Designing a minibinder against a peptidyl-prolyl isomerase

How can a small helical protein grip a surface that mixes acidic side chains, aromatic rings and exposed loop backbone? Burying nonpolar surface is favorable, but each polar group stripped of water needs a new partner. The target posing this problem is a peptidyl-prolyl cis-trans isomerase from unclassified Prolixibacteraceae.

Target sequence: MLKSISYTAVLSMLLITSCLTDETDTRTYEQEMIELDVLIQSIIAEGTVVDTTDLGVYYIIEEEGEGDFAQVGDTISIEYAGYLTDGNIFDISSDYYEDGIWEFVYGEQSLITGFDDALSLMRVNREAEFIIPSTLAYGAYGYGSIGSYQTSIFVIKMHDLKPVQDQ

Starting binder, 78 residues: QRPGETDEERARRIVREYERYLGPAARYFWRERGMSPRELAERLERGRERRRREGFTPENPPVRLILERLRRRREARQ

Modelled complex:
């Protein structure tokens, strides 16, 4: 009797509290970190080598490429796609460029921090995947269809690099 | 949909068109979530439609994180 009543009262209080608060977004940074850890450990368990930048971007090299790594000031040509952990592709360079190749001067564009960091690890013919925590991407606010505290995953292929020193 | 193409054939074609953009982490999501080619194709197409509806341009794609957009969103919440 008393246990049933107490359980029902507690459950009702939780439901009422949920109804009285703004339910548009209750996701937290801690939830993202747990999900990210599960993802990374699962990838490692399958035998994939996962490295990390000093800023905390995780990366996986698919094709090593060759030559010098990109430096701020270099003109680079890349192809990219960005997706969330549910498989949703929210950004893709083929939406904007006929061959999917975006050419720009590294350092001249305002990019999400984790993507900018990832570019420093790219060289010609490198293909890599970058798993970027929300603090280095769209943060607590999200952007468009990207919700709060969402890990972003970017696949980047570098096609060309024209060093600033040769210009 | 192409003439004579079944729904499953269409789904597999769509998935193949996107595979060049999916790395090991994305392939893990396919296997871990148990998605059929049809389910994955539907998600990919919903994503494409969402991107079209949001009206992104080369000057303002999500990856070029427009610090001003994030600042405006933060200010609007205050």
């Amino acid at each position: 009797m008393l246990k049933s009543i107490s359980y029902t009262a507690v459950l009702s209080m939780l439901l009422i509290t949920s109804c009285l608060t703004d339910e548009t977004d209750t996701r937290t940074y801690e939830q993202e970190m747990i999900e990210l850890d599960v993802l990374i450990q699962s990838i490692i368990a399958e035998g994939t080598v996962v490295d990390t930048t000093d800023l905390g971007v995780y990366y996986i090299i698919e094709e090593e490429g060759e030559g010098d790594f990109a430096q701020v000031g270099d003109t680079i040509s890349i192809e990219y796609a960005g997706y969330l952990t549910d498989g949703n592709i929210f950004d893709i360079s083929s939406d904007y460029y006929e061959d999917g190749i975006w050419e720009f001067v590294y350092g001249e564009q305002s990019l999400i921090t984790g993507f900018d960091d990832a570019l420093s690890l790219m060289r010609v013919n490198r293909e890599a995947e970058f798993i970027i925590p929300s603090t280095l991407a769209y943060g607590a606010y999200g952007y468009g269809s990207i919700g709060s505290y969402q890990t972003s995953i970017f696949v980047i292929k570098m096609h060309d690099l024209k060093p600033v020193q040769d210009q | 949909q192409r003439p004579g193409e079944t729904d499953e054939e269409r789904a597999r074609r769509i998935v193949r068109e996107y595979e060049r953009y999916l790395g090991p982490a994305a392939r893990y999501f396919w296997r871990e979530r148990g998605m059929s080619p049809r389910e994955l194709a539907e998600r990919l197409e919903r994503g494409r439609e969402r991107r079209r509806r949001e009206g992104f341009t080369p000057e303002n794609p999500p990856v070029r994180l427009i610090l001003e957009r994030l600042r405006r969103r933060r200010e609007a919440r205050q």

All structures, and all verdicts on binding, are computed rather than measured. Each candidate makes swaps in the incumbent, the best binder so far, and is compared with it.

Would swapping asparagine 60 to glycine and arginine 69 to lysine be a gain or a loss for binding?

Prediction: Neither one, so the incumbent stays. In the binder's long loop, position 60 trades a glancing contact with target Tyr143 for one with Tyr96. In helix 4, Lys69 gives up arginine's hydrogen bond and packing with Tyr143, which suggests that they contribute little.

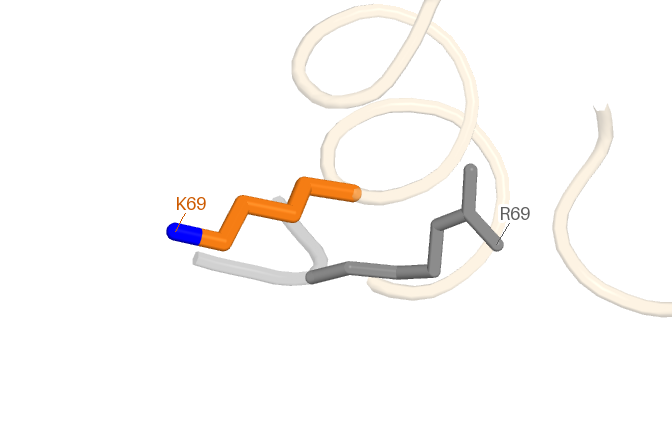
Arginine 69 to lysine, with the old binder laid onto the new pose, the old side chain gray and the new orange; target residues, elsewhere blue, are too distant to appear. In every panel, a dashed line is a polar contact in that particular model; the text goes by what most predictions agree on, which may be fewer bonds.

Does swapping alanine 25 to valine and proline 37 to valine weaken binding?

Prediction: No, it strengthens it greatly, and both swaps are kept. In helix 2, Ala25 offers only a backbone hydrogen bond to target Glu129, whereas Val25 nestles among Leu39, Ile43, Glu129, Ile131 and Ile153. Filling this largely hydrophobic patch is a plausible cause, although position 37 in helix 3, which has no lasting target contact, could help indirectly.

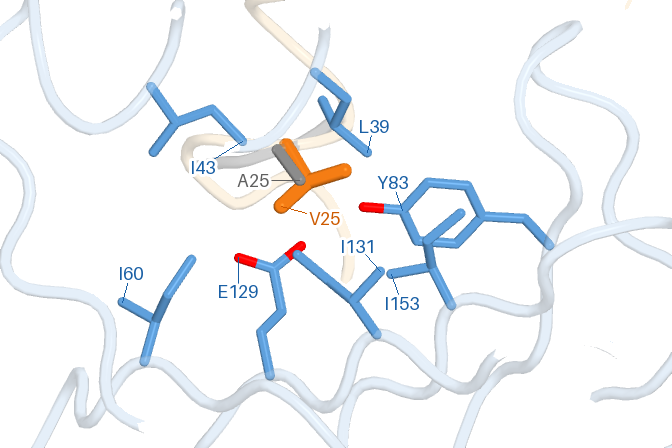
Alanine 25 to valine, with target residues including Leu39, Ile43, Glu129, Ile131 and Ile153.

Good or bad for binding: glycine 47 to serine?

Prediction: Good, and this candidate becomes the incumbent. Gly47 in helix 3 only grazes target Asn88 and Ile89. Serine rests against both and hydrogen bonds to Asn88 and the Ile89 backbone. A small polar side chain seems to suit this close approach.

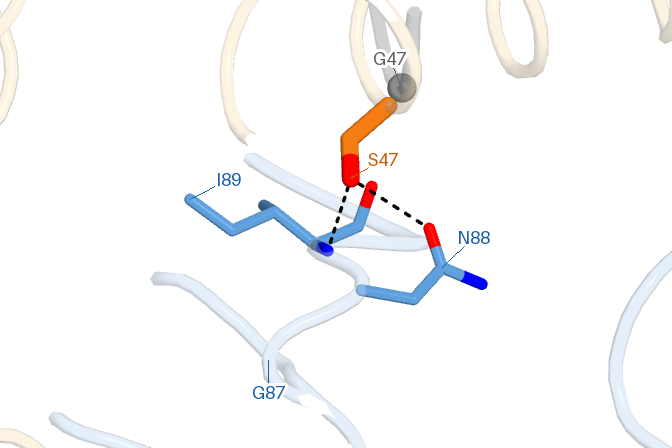
Glycine 47 to serine, with target Gly87, Asn88 and Ile89.

Would proline 24 to glycine, proline 62 to lysine and valine 63 to isoleucine together be a gain or a loss?

Prediction: A large loss, and the incumbent stands. Pro24 in helix 2 lies against target Thr48, Ile60 and Glu62. In the binder's loop, Pro62 meets target Phe90, Asp91 and Tyr143, while Val63 occupies an aromatic pocket formed by Tyr80, Trp102, Phe115 and Phe154. The candidate cannot be placed reliably, so its contacts offer no explanation.

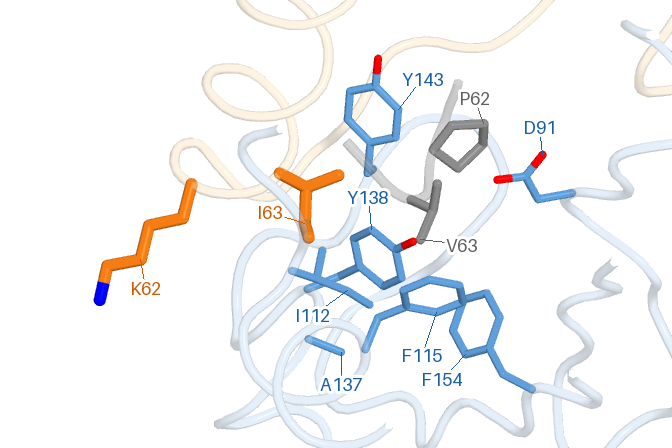
Valine 63 to isoleucine and proline 62 to lysine, laid onto the earlier pose, with target residues including Asp91, Phe115, Tyr143 and Phe154.

Does swapping arginine 31 to tyrosine, threonine 57 to leucine, arginine 64 to tryptophan and leucine 70 to asparagine weaken binding?

Prediction: Yes, severely, and the swaps are dropped. Arg31 in helix 2 forms a salt bridge with target Glu46, and loop residue Arg64 hydrogen bonds to target Gln109; binder Thr57 and Leu70 make little or no contact. Removing the arginines may hurt, but no dependable bound structure emerges to support this.

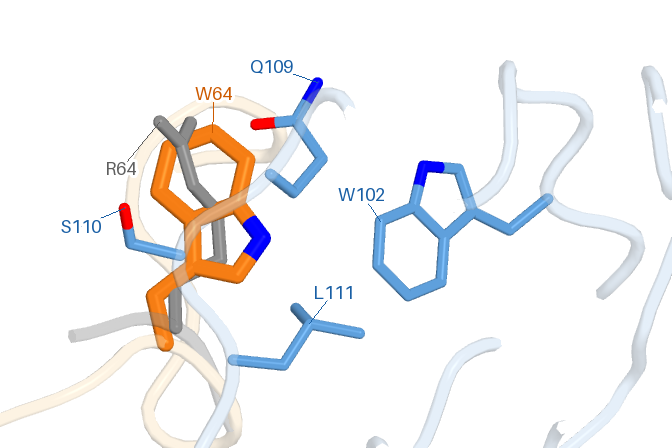
Arginine 64 to tryptophan, with target Trp102, Gln109, Ser110 and Leu111.

Good or bad for binding: arginine 33 to tyrosine, arginine 43 to lysine, arginine 51 to asparagine and proline 58 to alanine?

Prediction: Very bad, so nothing carries forward. In helix 3, Arg43 bonds to the backbone of target Asp86, while Arg51 bonds to the Ile89 backbone and pairs with Asp95. Binder Pro58 touches target Tyr96, and binder Arg33 is peripheral. Asparagine lacks the reach and charge of Arg51, a possible cause, though the candidate's placement is uncertain.

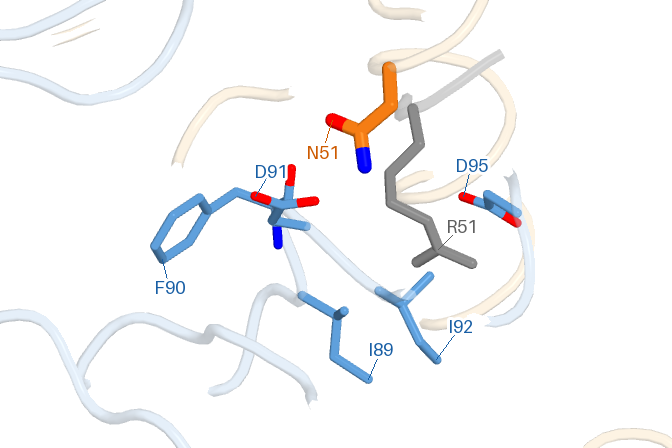
Arginine 51 to asparagine, with target Ile89, Phe90, Asp91, Ile92 and Asp95.

Would arginine 69 to lysine alone be a gain or a loss?

Prediction: Neither one, and Arg69 stays. Either side chain leans on target Tyr143, so arginine's guanidinium group appears dispensable here.

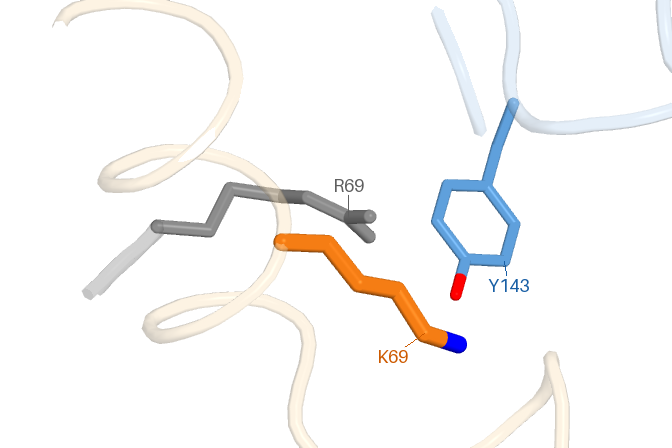
Arginine 69 to lysine beside target Tyr143, with the old binder laid onto the new pose.

Does swapping phenylalanine 29 to lysine and arginine 50 to phenylalanine weaken binding?

Prediction: Yes, greatly, and the incumbent remains. Phe29 in helix 2 covers target Leu39 and Thr85, whereas lysine scarcely reaches Thr85. In helix 3, Phe50 lies against target Gly144 and Ser145 but cannot reproduce arginine's hydrogen bond to Asn88. The lost packing, the lost bond or both could be responsible.

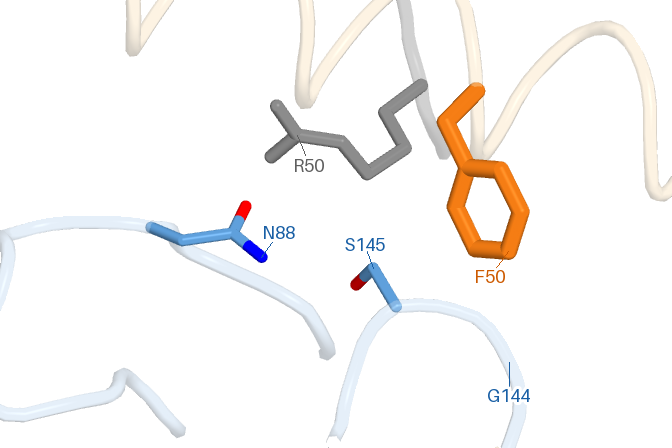
Arginine 50 to phenylalanine, with target Asn88, Gly144 and Ser145.

Good or bad for binding: alanine 26 to tyrosine, tyrosine 28 to arginine and valine 63 to proline?

Prediction: Good, and all three enter the incumbent. In helix 2, Tyr26 keeps alanine's contacts with target Tyr83, extends to Gly87 and Ile89, and bonds to the Gly87 backbone. Arg28 exchanges packing against target Leu39 and Ile43 for a hydrogen bond to Ser42 and a salt bridge with Glu46. The binder also shifts: Pro63 moves to target Tyr96, and binder Leu65 occupies the aromatic pocket. The new polar pairings may help, but no swap is tested alone.

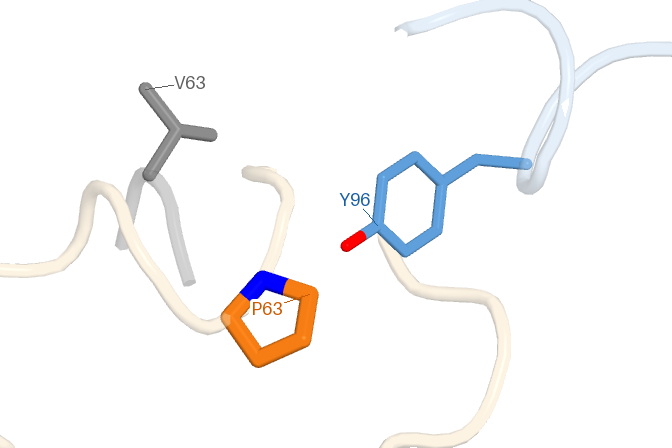
Valine 63 to proline beside target Tyr96, with the old binder laid onto the new pose.

Would leucine 44 to glycine with proline 61 to tyrosine be a gain or a loss?

Prediction: A large loss, so neither is kept. Position 44 in helix 3 nearly lets go of target Ile89. Loop position 61 leaves target Trp102, Gln109 and Leu111, merely brushing Tyr96 and Tyr143 as the binder repositions. Both swaps remove packing and may also loosen the backbone.

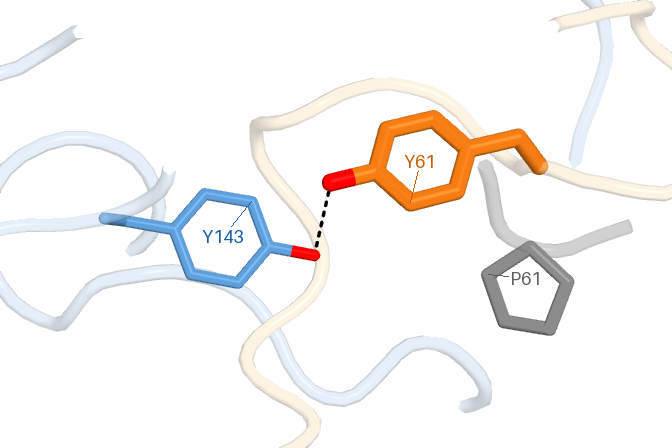
Proline 61 to tyrosine beside target Tyr143, with the old binder laid onto the new pose.

Does swapping arginine 33 to leucine, leucine 65 to methionine and arginine 69 to leucine weaken binding?

Prediction: Yes, sharply, and the incumbent holds. Leu65 fills the aromatic pocket and pairs backbones with target Ile112; in the shifted candidate, Met65 lies instead by Ser110 and Leu111. Binder positions 33 and 69 lose only faint contacts, making departure from the pocket the likeliest, though unproven, cause.

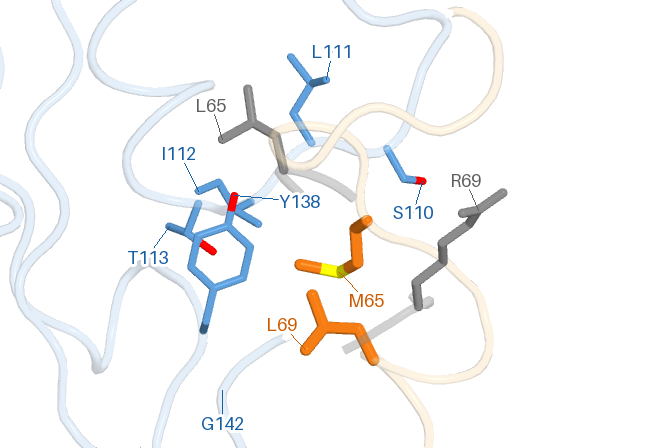
Leucine 65 to methionine and arginine 69 to leucine, with the old binder laid onto the new pose and target residues including Ser110, Leu111 and Ile112.

Good or bad for binding: arginine 52 to leucine, glutamate 54 to aspartate, proline 61 to serine and isoleucine 66 to threonine?

Prediction: Good, and all four carry forward. In helix 3, position 52 stays clear of the target, and Asp54 preserves hydrogen bonding to target Ser145. Ser61 moves to target Tyr96, while Thr66 settles against Ser110 and Leu111, where isoleucine only skims Ser110. The binder's loop rearranges, placing Pro63 in the pocket and Leu65 against target Tyr138 and Tyr143. Better seating of the whole loop may explain the gain.

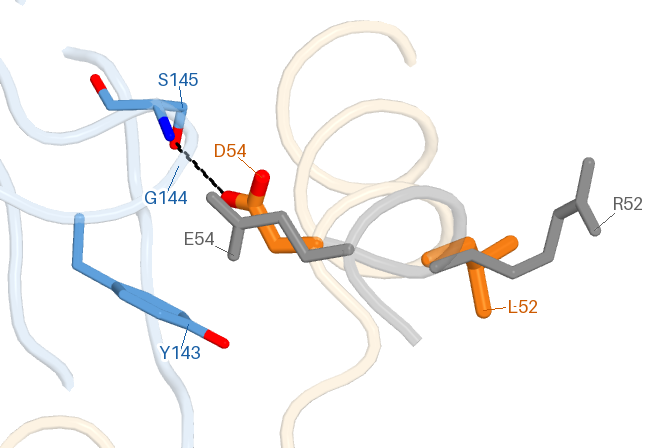
Glutamate 54 to aspartate and arginine 52 to leucine, with target Tyr143, Gly144 and Ser145.

Would proline 62 to leucine with arginine 71 to tyrosine be a gain or a loss?

Prediction: A large loss, and both are discarded. Leu62 retains proline's target partners and adds Tyr143 and Ile146, while position 71 in helix 4 still meets Tyr141. These contacts do not explain the result. Binder Leu67 and Leu70 lose packing against target Tyr141 and Tyr138 respectively, perhaps reflecting a disturbed helix.

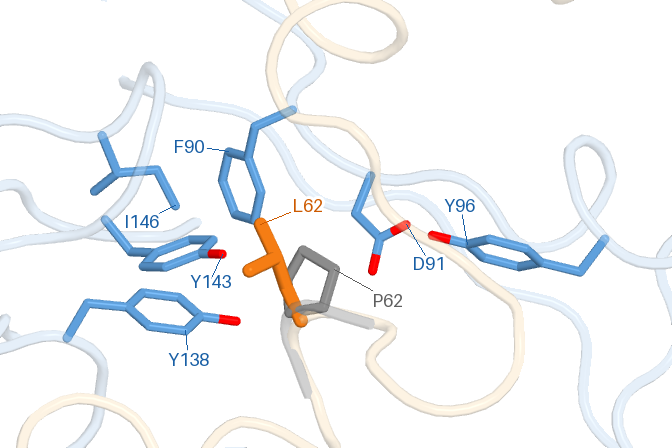
Proline 62 to leucine, with target Phe90, Asp91, Tyr96, Tyr138, Tyr143 and Ile146.

Does swapping arginine 73 to glutamate weaken binding?

Prediction: No, binding looks essentially unaffected, and the incumbent keeps Arg73. This helix 4 residue hydrogen bonds to and rests on target Tyr143, which glutamate hardly reaches. That interaction seems minor, or is offset by new packing from binder Arg50 and Asp54.

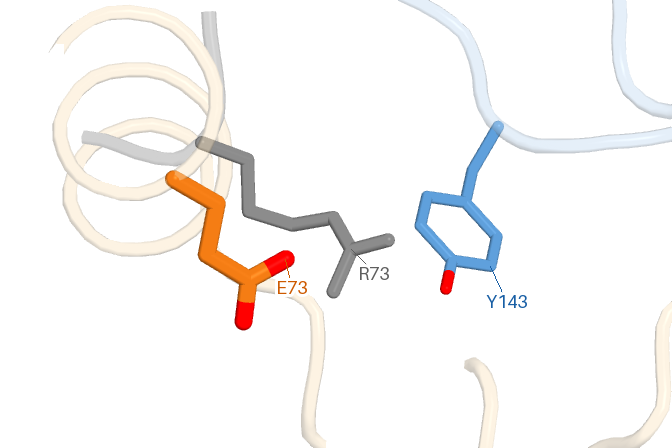
Arginine 73 to glutamate, with target Tyr143.

Good or bad for binding: tyrosine 18 to aspartate, arginine 20 to leucine, phenylalanine 29 to methionine and leucine 70 to isoleucine?

Prediction: Bad, so the incumbent is unchanged. In helix 1, Asp18 abandons target Ile89 and Ile92, and Leu20 touches Glu79 without the former salt bridge. Position 29 moves from target Asp86 and Gly87 to Tyr83 and Thr85, and position 70 loses Tyr141. Reduced hydrophobic cover and charge pairing may both contribute.

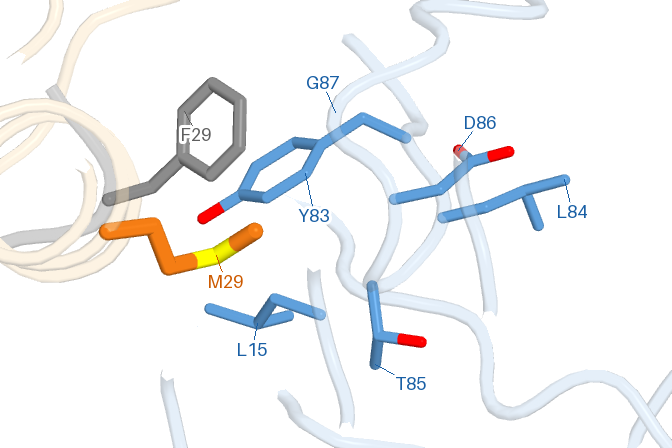
Phenylalanine 29 to methionine, with target residues including Tyr83, Thr85, Asp86 and Gly87.

The best design is the candidate that adds Leu52, Asp54, Ser61 and Thr66 to the earlier Val25, Val37, Ser47, Tyr26, Arg28 and Pro63. It is predicted to bind far better than the start, with a confidently modelled interface.

Final sequence: QRPGETDEERARRIVREYERYLGPVYRRFWRERGMSVRELAERLERSRERRLRDGFTPENSPPRLTLERLRRRREARQ

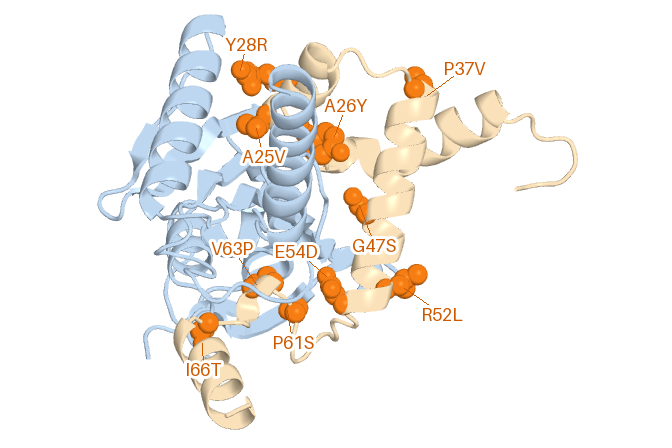
The final complex, with the target pale blue, the binder pale orange and side chains that differ from the start as orange spheres.

What does this target want? In the binder's helix 2, the predictions favor a compact hydrophobe at 25 against target Ile43, tyrosine at 26, phenylalanine at 29, and arginines at 28 and 31 facing target Glu46. Around target Ile89, they favor an aromatic at binder position 18, a hydrophobe at 44 and a small hydroxyl at 47, the only gain isolated to one swap. Binder arginines 20, 50 and 51 supply partners for target Glu79, Asn88 and Asp95. The favored loop has proline at 62 and a nonpolar residue, finally Pro63, in the aromatic pocket, while positions 69 and 73 tolerate lysine and glutamate respectively. The predictions disfavor combinations that put charges at packing positions 18 and 29, remove arginines paired with target acids, or enlarge the loop prolines at 61 and 62.